Designing a minibinder against a putative ACR from Bulleidia extructa

Target, the putative ACR (COG1430), possibly a single domain of it: MNQKVLILSDRTEIPVRVADTFWLRLKGLMFDKSLEGGLFFPNVSRVHTNFMRFTIDVVYLDQTMKVLDWETLPAWRIGKKVKQAKHVLELNQGVAQSFKKGEQIKEKEHEY

Starting binder, 84 residues: SRRERVRSVLRRLAAAIRHYRRAGDRGGVALLEELHFSLAQLAAGDLEKIGVRFESEGAYNRALDMWIAFLEDALDVIEEMIRQ

Backbone model:
């Protein structure tokens, strides 16, 4: 499984799985019962929560990994259109509060 | 018509399921089967089986149309992958 660690400006680290294949992007979190860490969608700007079993937070990022916006999204919703969004990060509800609009997110590869 | 699009998408999903079953791809089969079921139940109005309610018939129709379009786009990619 492709994994990374996202690093916030306050040095908080968030482990994420990377949805970098067609099947992973198509599947997302549909039908899952829970989420550990986050699910990062490179090169994806819109999301849906159809067939989700729980509410998530969604963080919208530009091409350089700068935080553009975020929202809390219950099941059976379409994520908002965010200008300049290039990547999306899905998190457990409540986690997006740690992200500041305009913040530059850094990445490091998951070792192993 | 919507009815024709639903029938077409279900047929294309079934064909993709058969392909990946023959290839032994259990994960791909499982997801495609969930997608097939999801469209079949949504289009039939069998909303309790998929755990959803809509505020109005308009909201239901918009959700169904969006799901059809989503699946059509996904199938375009899947079918190209199968041809390769």
């Amino acid at each position: 499984m492709n994994q990374k660690v996202l690093i916030l400006s306050d040095r908080t680290e968030i482990p994420v799985r990377v949805a970098d294949t067609f099947w992973l992007r198509l599947k997302g979190l549909m039908f899952d019962k829970s989420l550990e860490g986050g699910l990062f969608f490179p090169n994806v700007s819109r999301v849906h929560t159809n067939f989700m079993r729980f509410t998530i937070d969604v963080v919208y990022l530009d091409q350089t990994m700068k935080v553009l916006d975020w929202e809390t999204l219950p099941a059976w919703r379409i994520g908002k259109k965010v200008k300049q969004a290039k990547h999306v990060l899905e998190l457990n509800q409540g986690v997006a509060q740690s992200f500041k609009k305009g913040e530059q997110i850094k990445e490091k590869e998951h070792e192993y | 018509s919507r009815r024709e699009r639903v029938r077409s998408v279900l047929r294309r999903l079934a064909a993709a399921i058969r392909h990946y079953r023959r290839a032994g791809d259990r994960g791909g089969v499982a997801l495609l089967e969930e997608l097939h079921f999801s469209l079949a139940q949504l289009a039939a109005g069998d909303l309790e089986k998929i755990g959803v309610r809509f505020e109005s018939e308009g909201a239901y129709n918009r959700a169904l149309d969006m799901w059809i379009a989503f699946l059509e786009d996904a199938l375009d990619v899947i079918e190209e992958m199968i041809r390769q």

The site on the target combines a helical stretch (F22, W23, L24, L26, K27) with loop residues (M30, F31, H48, N50, F51, R53, W76, R77, I78). Much of it is aromatic or otherwise nonpolar, and the binder meets it with three helices and a loop. All structures and binding effects here are computed, and confirming them would take experiments.

Each variant is compared with the parent sequence, meaning the best design so far, which at first is the starting binder. Edits always refer to binder positions.

1. What happens when L31F and F70M are made together? Predicted binding is much weaker. In the parent sequence, L31 on helix 2 lies against the target's W23, L26 and K27, while F70 on helix 3 meets its L26 and H48. The variant cannot be placed reliably on the target, so its contacts are unknown. Reshaping both neighbors of L26 may spoil the fit.

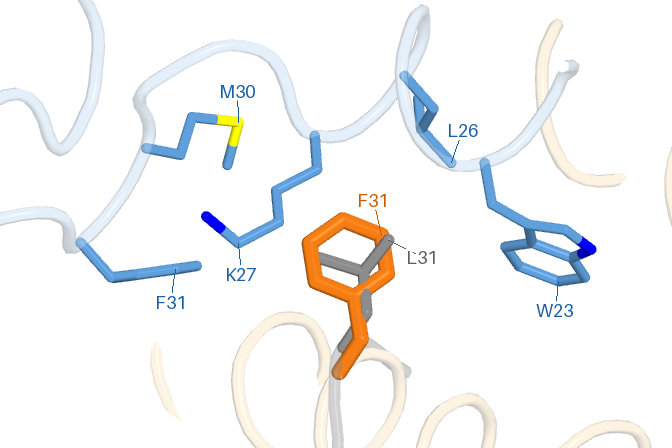
L31F is shown near target W23, L26 and K27, with the old side chain gray, the new one orange and target residues blue. Only one of the repeated predictions is pictured each time, with dashes for its possible hydrogen bonds; the text counts only contacts that most of the models share.

2. How does L35Y fare alongside M81L? The pair is strongly disfavored by the calculation. On helix 2, L35 touches only the target's L26, whereas Y35 hydrogen-bonds to that residue's backbone and also reaches M30 and F31. On helix 3, L81 keeps the methionine's contact with target F22 but loses W23, and binder W67 leaves target H48. These losses may outweigh what tyrosine adds.

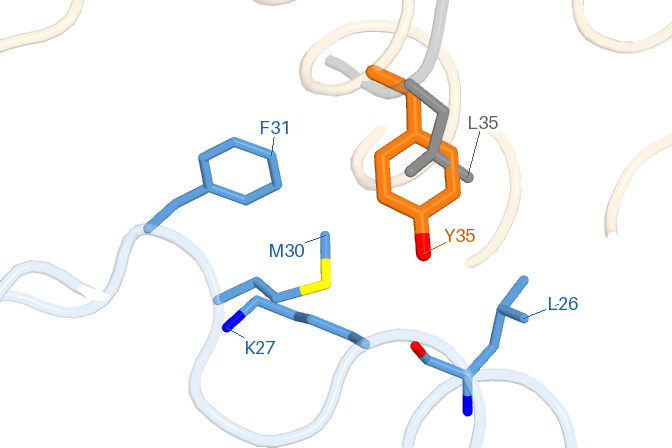
L35Y is shown with target L26, K27, M30 and F31.

3. What if L31F is paired with F70L? The predicted effect is strongly negative, and no dependable binding arrangement emerges. Leucine keeps position 70 nonpolar but removes the ring beside target L26 and H48. L31F is shared with the first variant, which makes its bulk a suspect, though it is never tested alone.

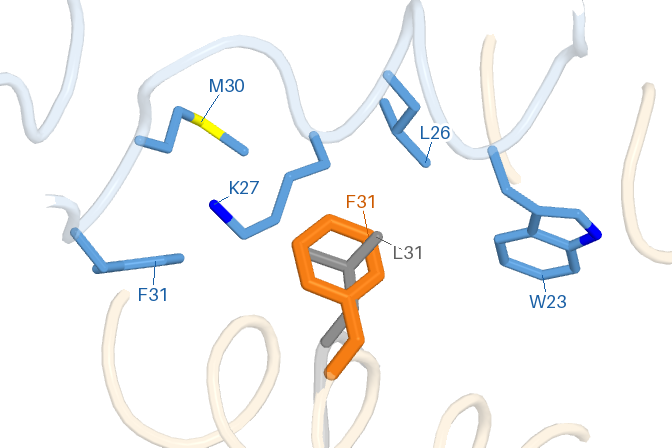
L31F appears among target W23, L26, K27, M30 and F31.

4. What do E34G and F70M do together? They are predicted to destabilize the complex greatly, leaving the binder's position uncertain. Glycine removes the side chain that rests on target F31 and may loosen helix 2, while methionine replaces the ring next to target L26 and H48. Either edit could be responsible.

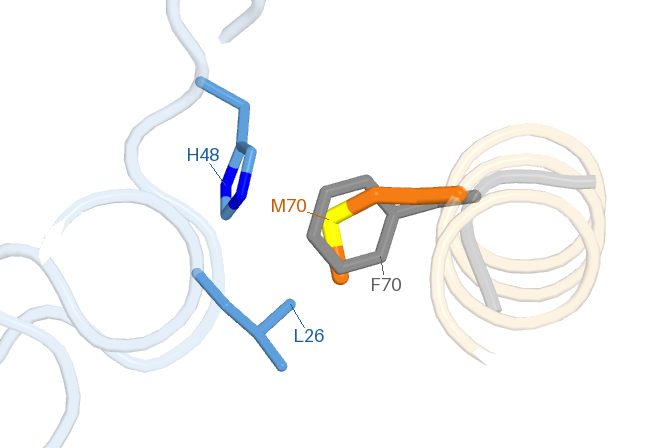
F70M is shown beside target L26 and H48.

5. What is the effect of F70Q alone? Predicted binding is about the same, and the parent sequence stays. Glutamine gives up target L26, keeps H48 and forms a hydrogen bond to N50. Binder M66 gains target W76, while several contacts to W23 and H48 disappear elsewhere. The new polar bond plausibly offsets the lost nonpolar contact.

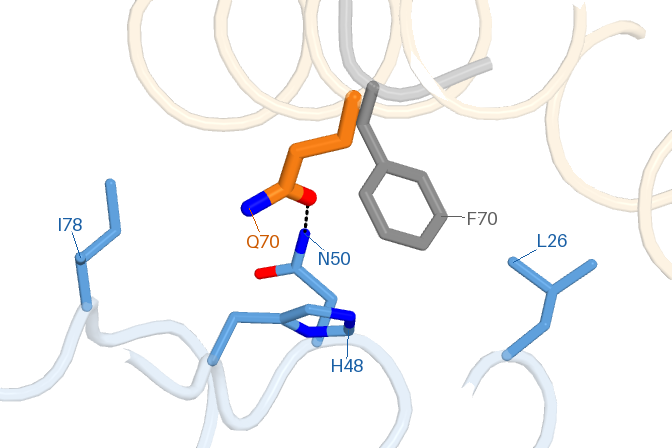
F70Q is shown with target L26, H48, N50 and I78.

6. Does G51D, in a binder loop, change anything? The calculation is essentially indifferent, so the edit is not kept. Neither glycine nor aspartate touches the target consistently, which may be why a charge is tolerated. Binder L35 and W67 lose target L26 and H48, respectively, at no evident cost.

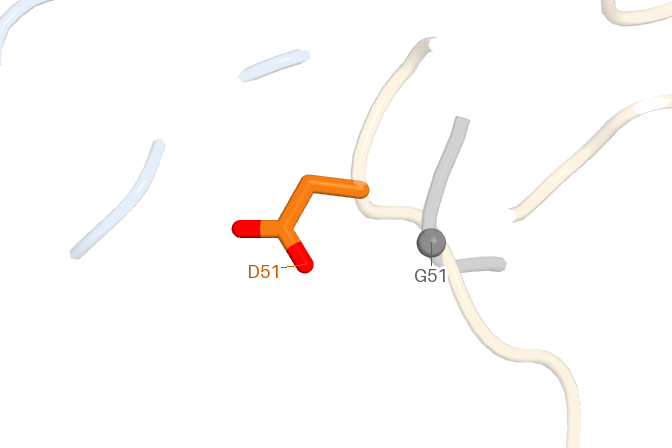
G51D is shown with no target residue near enough to draw.

7. How does the complex respond to W67Y with A74L, both on helix 3? The variant ranks far lower, and the model finds no trustworthy placement for it. In the parent sequence, W67 spans target M30, H48, N50 and F51, and A74 only grazes F22 and L26. A smaller ring may fit differently, or leucine may crowd the space that alanine leaves.

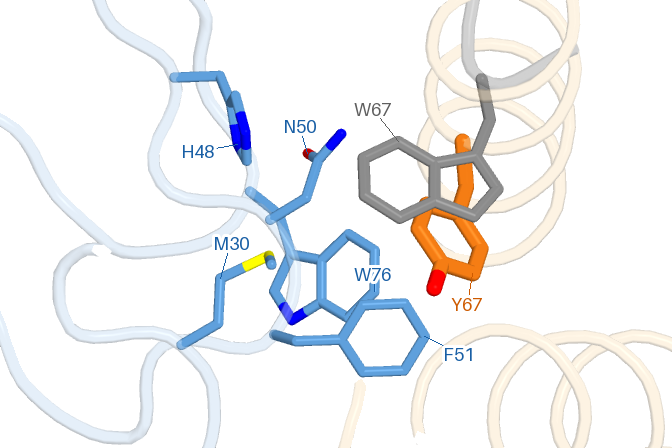
W67Y is shown among target M30, H48, N50, F51 and W76.

8. What comes of Y20K plus W67R? Predicted binding is far weaker, with the geometry of the complex unresolved. Y20 on helix 1 normally leans on target W23, and W67 lies by M30 and F51. Putting positive charges against these nonpolar surfaces could be costly, although the edits cannot be separated.

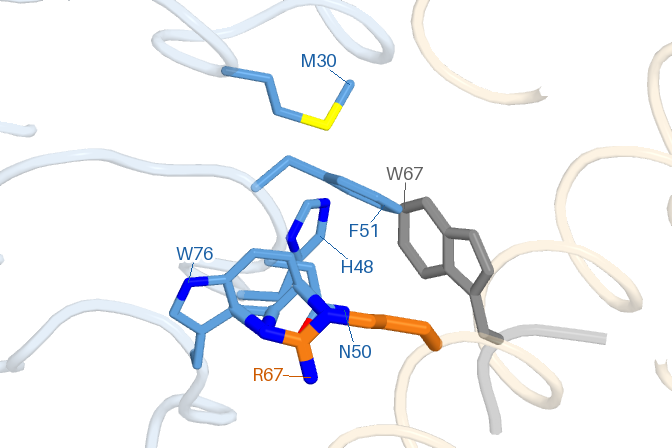
W67R appears with target M30, H48, N50, F51 and W76.

9. Where does A74Y with M81V rank? It ranks lower than the parent sequence. Tyrosine extends much farther than alanine, touching target L26 and M30 and hydrogen-bonding to the L26 backbone. Valine retains target F22 but not W23. Binder D25 gains a hydrogen bond to W23, yet binder I50 and V52 release target F51 and W76. The large ring may gain ground locally while displacing the loop.

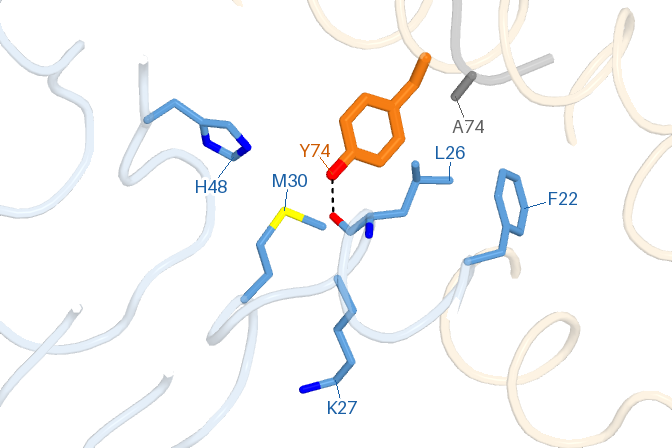
A74Y is shown with target F22, L26, K27, M30 and H48.

10. What follows from G51P and M81Q? The calculation disfavors them heavily and gives no reliable complex. Proline restricts the backbone between binder I50 and V52, both of which touch the target. Glutamine puts a polar group where methionine covers target F22 and W23. Either change could explain the result.

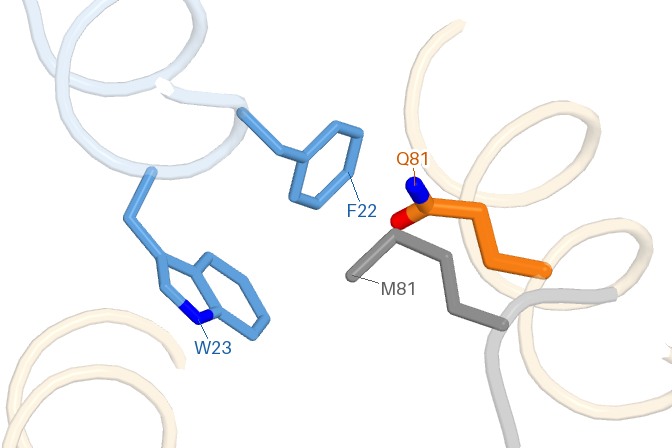
M81Q is shown beside target F22 and W23.

11. What does F70N do by itself? It is predicted to destabilize the complex markedly. Where phenylalanine meets target L26 and H48, asparagine merely brushes H48. It is one carbon shorter than the tolerated glutamine and makes no hydrogen bond to N50, so it seems to lose the ring's contacts without compensation. Reach appears to matter here.

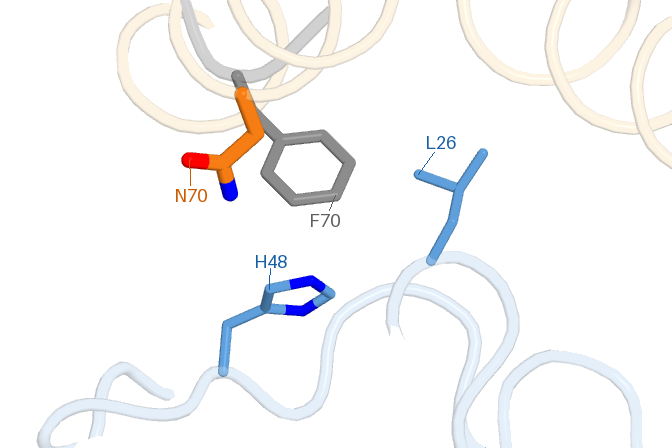
F70N is shown near target L26 and H48.

12. How do the conservative edits L32M and V52I fare? Their predicted effect is negative. On helix 2, M32 touches target W23 as leucine does, and in the loop I52 meets target W76 as valine does. Contact with target L26 passes from binder L35 to A74. These small shifts do not clearly explain the decline.

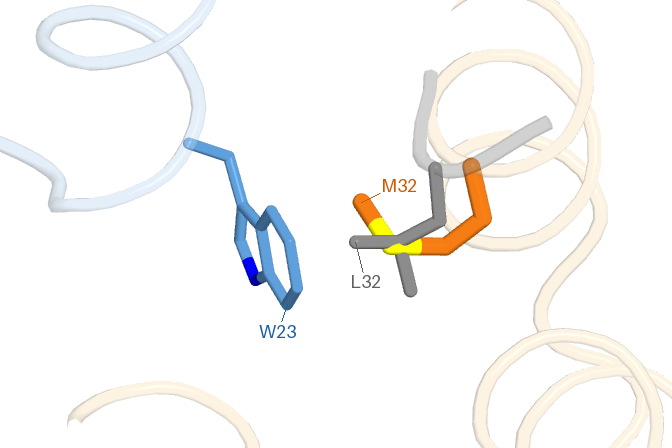
L32M is shown next to target W23.

13. What happens with G27E and A63G? Predicted binding is stronger, and this variant becomes the parent sequence. Neither original residue has a lasting target contact. Now E27 on helix 2 lies against target W23, and G63 on helix 3 just grazes W76. Binder D25 hydrogen-bonds to W23 and V52 gains target F51, although binder L35, W67 and M81 lose contacts. Glutamate may help by covering the ring and steadying its helix, but neither edit is isolated. The D25 bond also occurs in variants 2 and 9, so it is not sufficient alone.

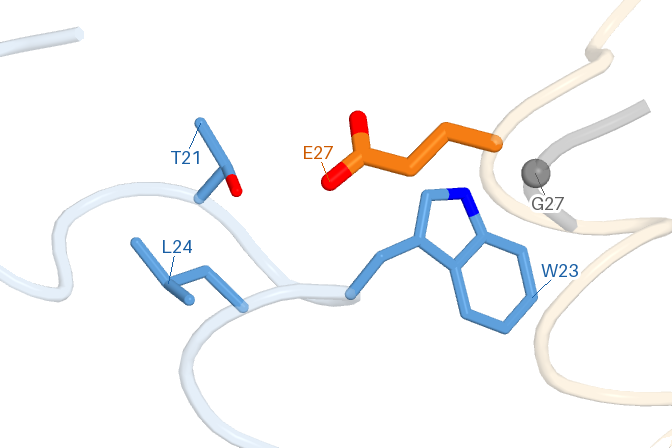
G27E is shown with target T21, W23 and L24.

14. How does the calculation treat Y20E with F54Q? The variant ranks far lower. E20 still touches target W23, but offers a charged group in place of a ring. In the loop, F54 rests on target W76, whereas Q54 has no persistent partner, and binder I50 and V52 both lose target F51. Despite gains elsewhere, removing both aromatic side chains probably weakens the nonpolar fit.

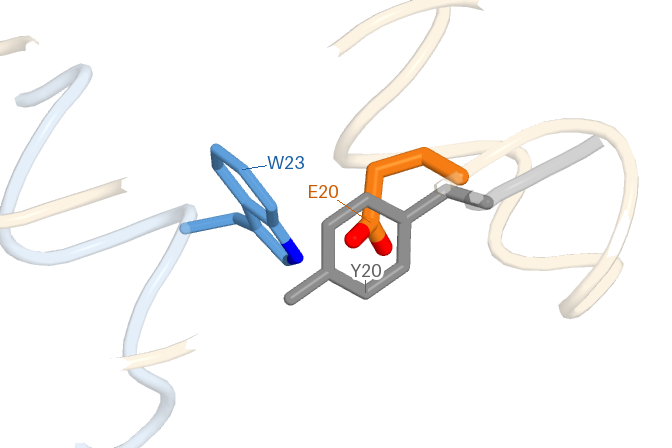
Y20E is shown beside target W23.

15. What results from E34R and S38T, both on helix 2? The pair is favored by the calculation, and both edits are carried forward. Arginine keeps the glutamate's contact with target F31, despite bringing a positive charge near target R53. Threonine touches F31 and F51 as serine does, while binder W67 leaves F31. A longer chain or an extra methyl might cover these rings better, but the contacts do not settle the cause.

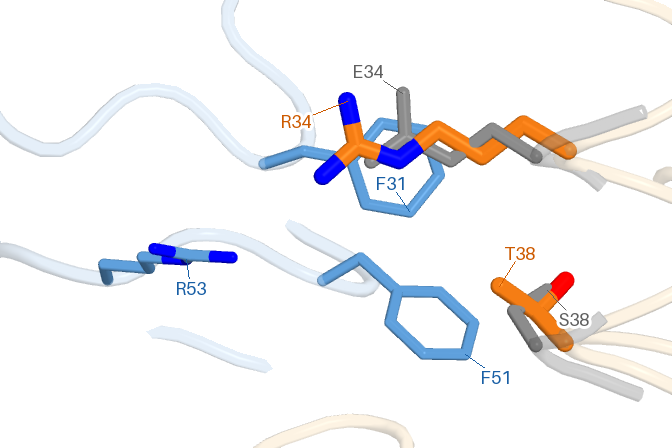
S38T and E34R are shown with target F31, F51 and R53.

16. What is the effect of W67Q alone? It is predicted to stabilize the complex and joins the parent sequence. Tryptophan touches target M30, N50 and F51. Glutamine gives up M30, keeps F51 and hydrogen-bonds to N50, which binder M66 now also touches. A neutral amide seems to suit this polar spot better than a bulky ring. The earlier tyrosine and arginine came with other edits, so they offer no clean comparison.

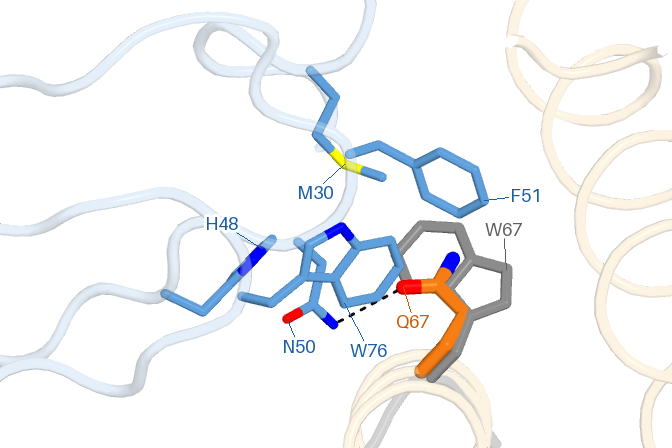
W67Q is shown among target M30, H48, N50, F51 and W76.

17. What do T38S and V77I change? The ranking is practically level, and the parent sequence is retained. Serine still meets target F31 and F51, and isoleucine on helix 3 touches target F22 as valine does. This hints that the threonine methyl is not essential, unless V77I compensates for its loss.

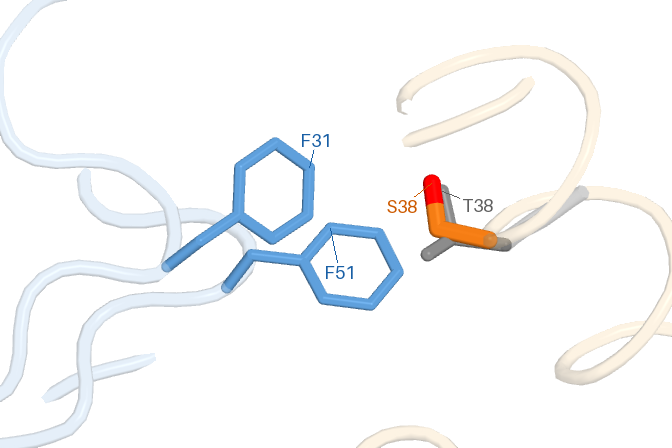
T38S is shown beside target F31 and F51.

The best design overall is variant 16, carrying G27E, E34R, S38T, A63G and W67Q. Its predicted binding is much stronger than the starting binder's, and its interface is modelled with confidence.

Final binder: SRRERVRSVLRRLAAAIRHYRRAGDREGVALLERLHFTLAQLAAGDLEKIGVRFESEGAYNRGLDMQIAFLEDALDVIEEMIRQ

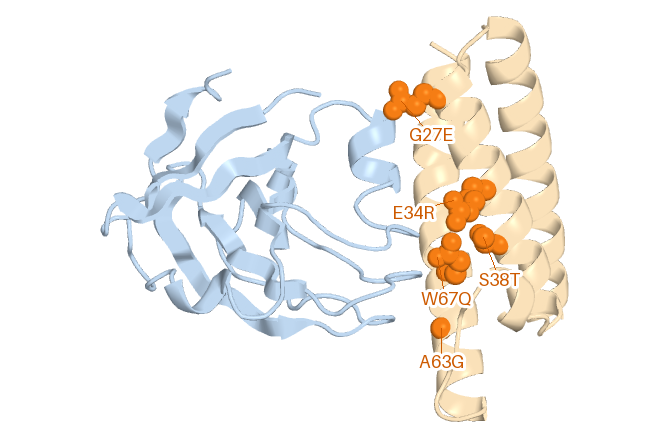
The final complex is shown with the target pale blue, the binder pale orange and side chains that differ from the start as orange spheres.

For this target, the predictions favor mostly nonpolar cover for its exposed rings, with a few well-placed polar groups. Binder V77, I78 and M81 cover target F22, while Y20, L32, E27 and the hydrogen-bonding D25 surround target W23. Binder L31 and F70 share target L26. Binder R34, L35 and T38 meet target F31, and T38, I50 and V52 meet F51. Binder F54 and M66 lie against target W76.

The clearest preferences come from single edits. The calculation favors glutamine at 67, bonding to target N50, and at 70 it accepts phenylalanine or glutamine but disfavors the shorter asparagine. Position 51 tolerates aspartate. Paired edits give weaker guidance, favoring E27 with G63 and R34 with T38. They argue against bulkier residues at 31, 35 and 74, replacing the rings at 20 and 54 or the methionine at 81, and introducing glycine at 34 or proline at 51.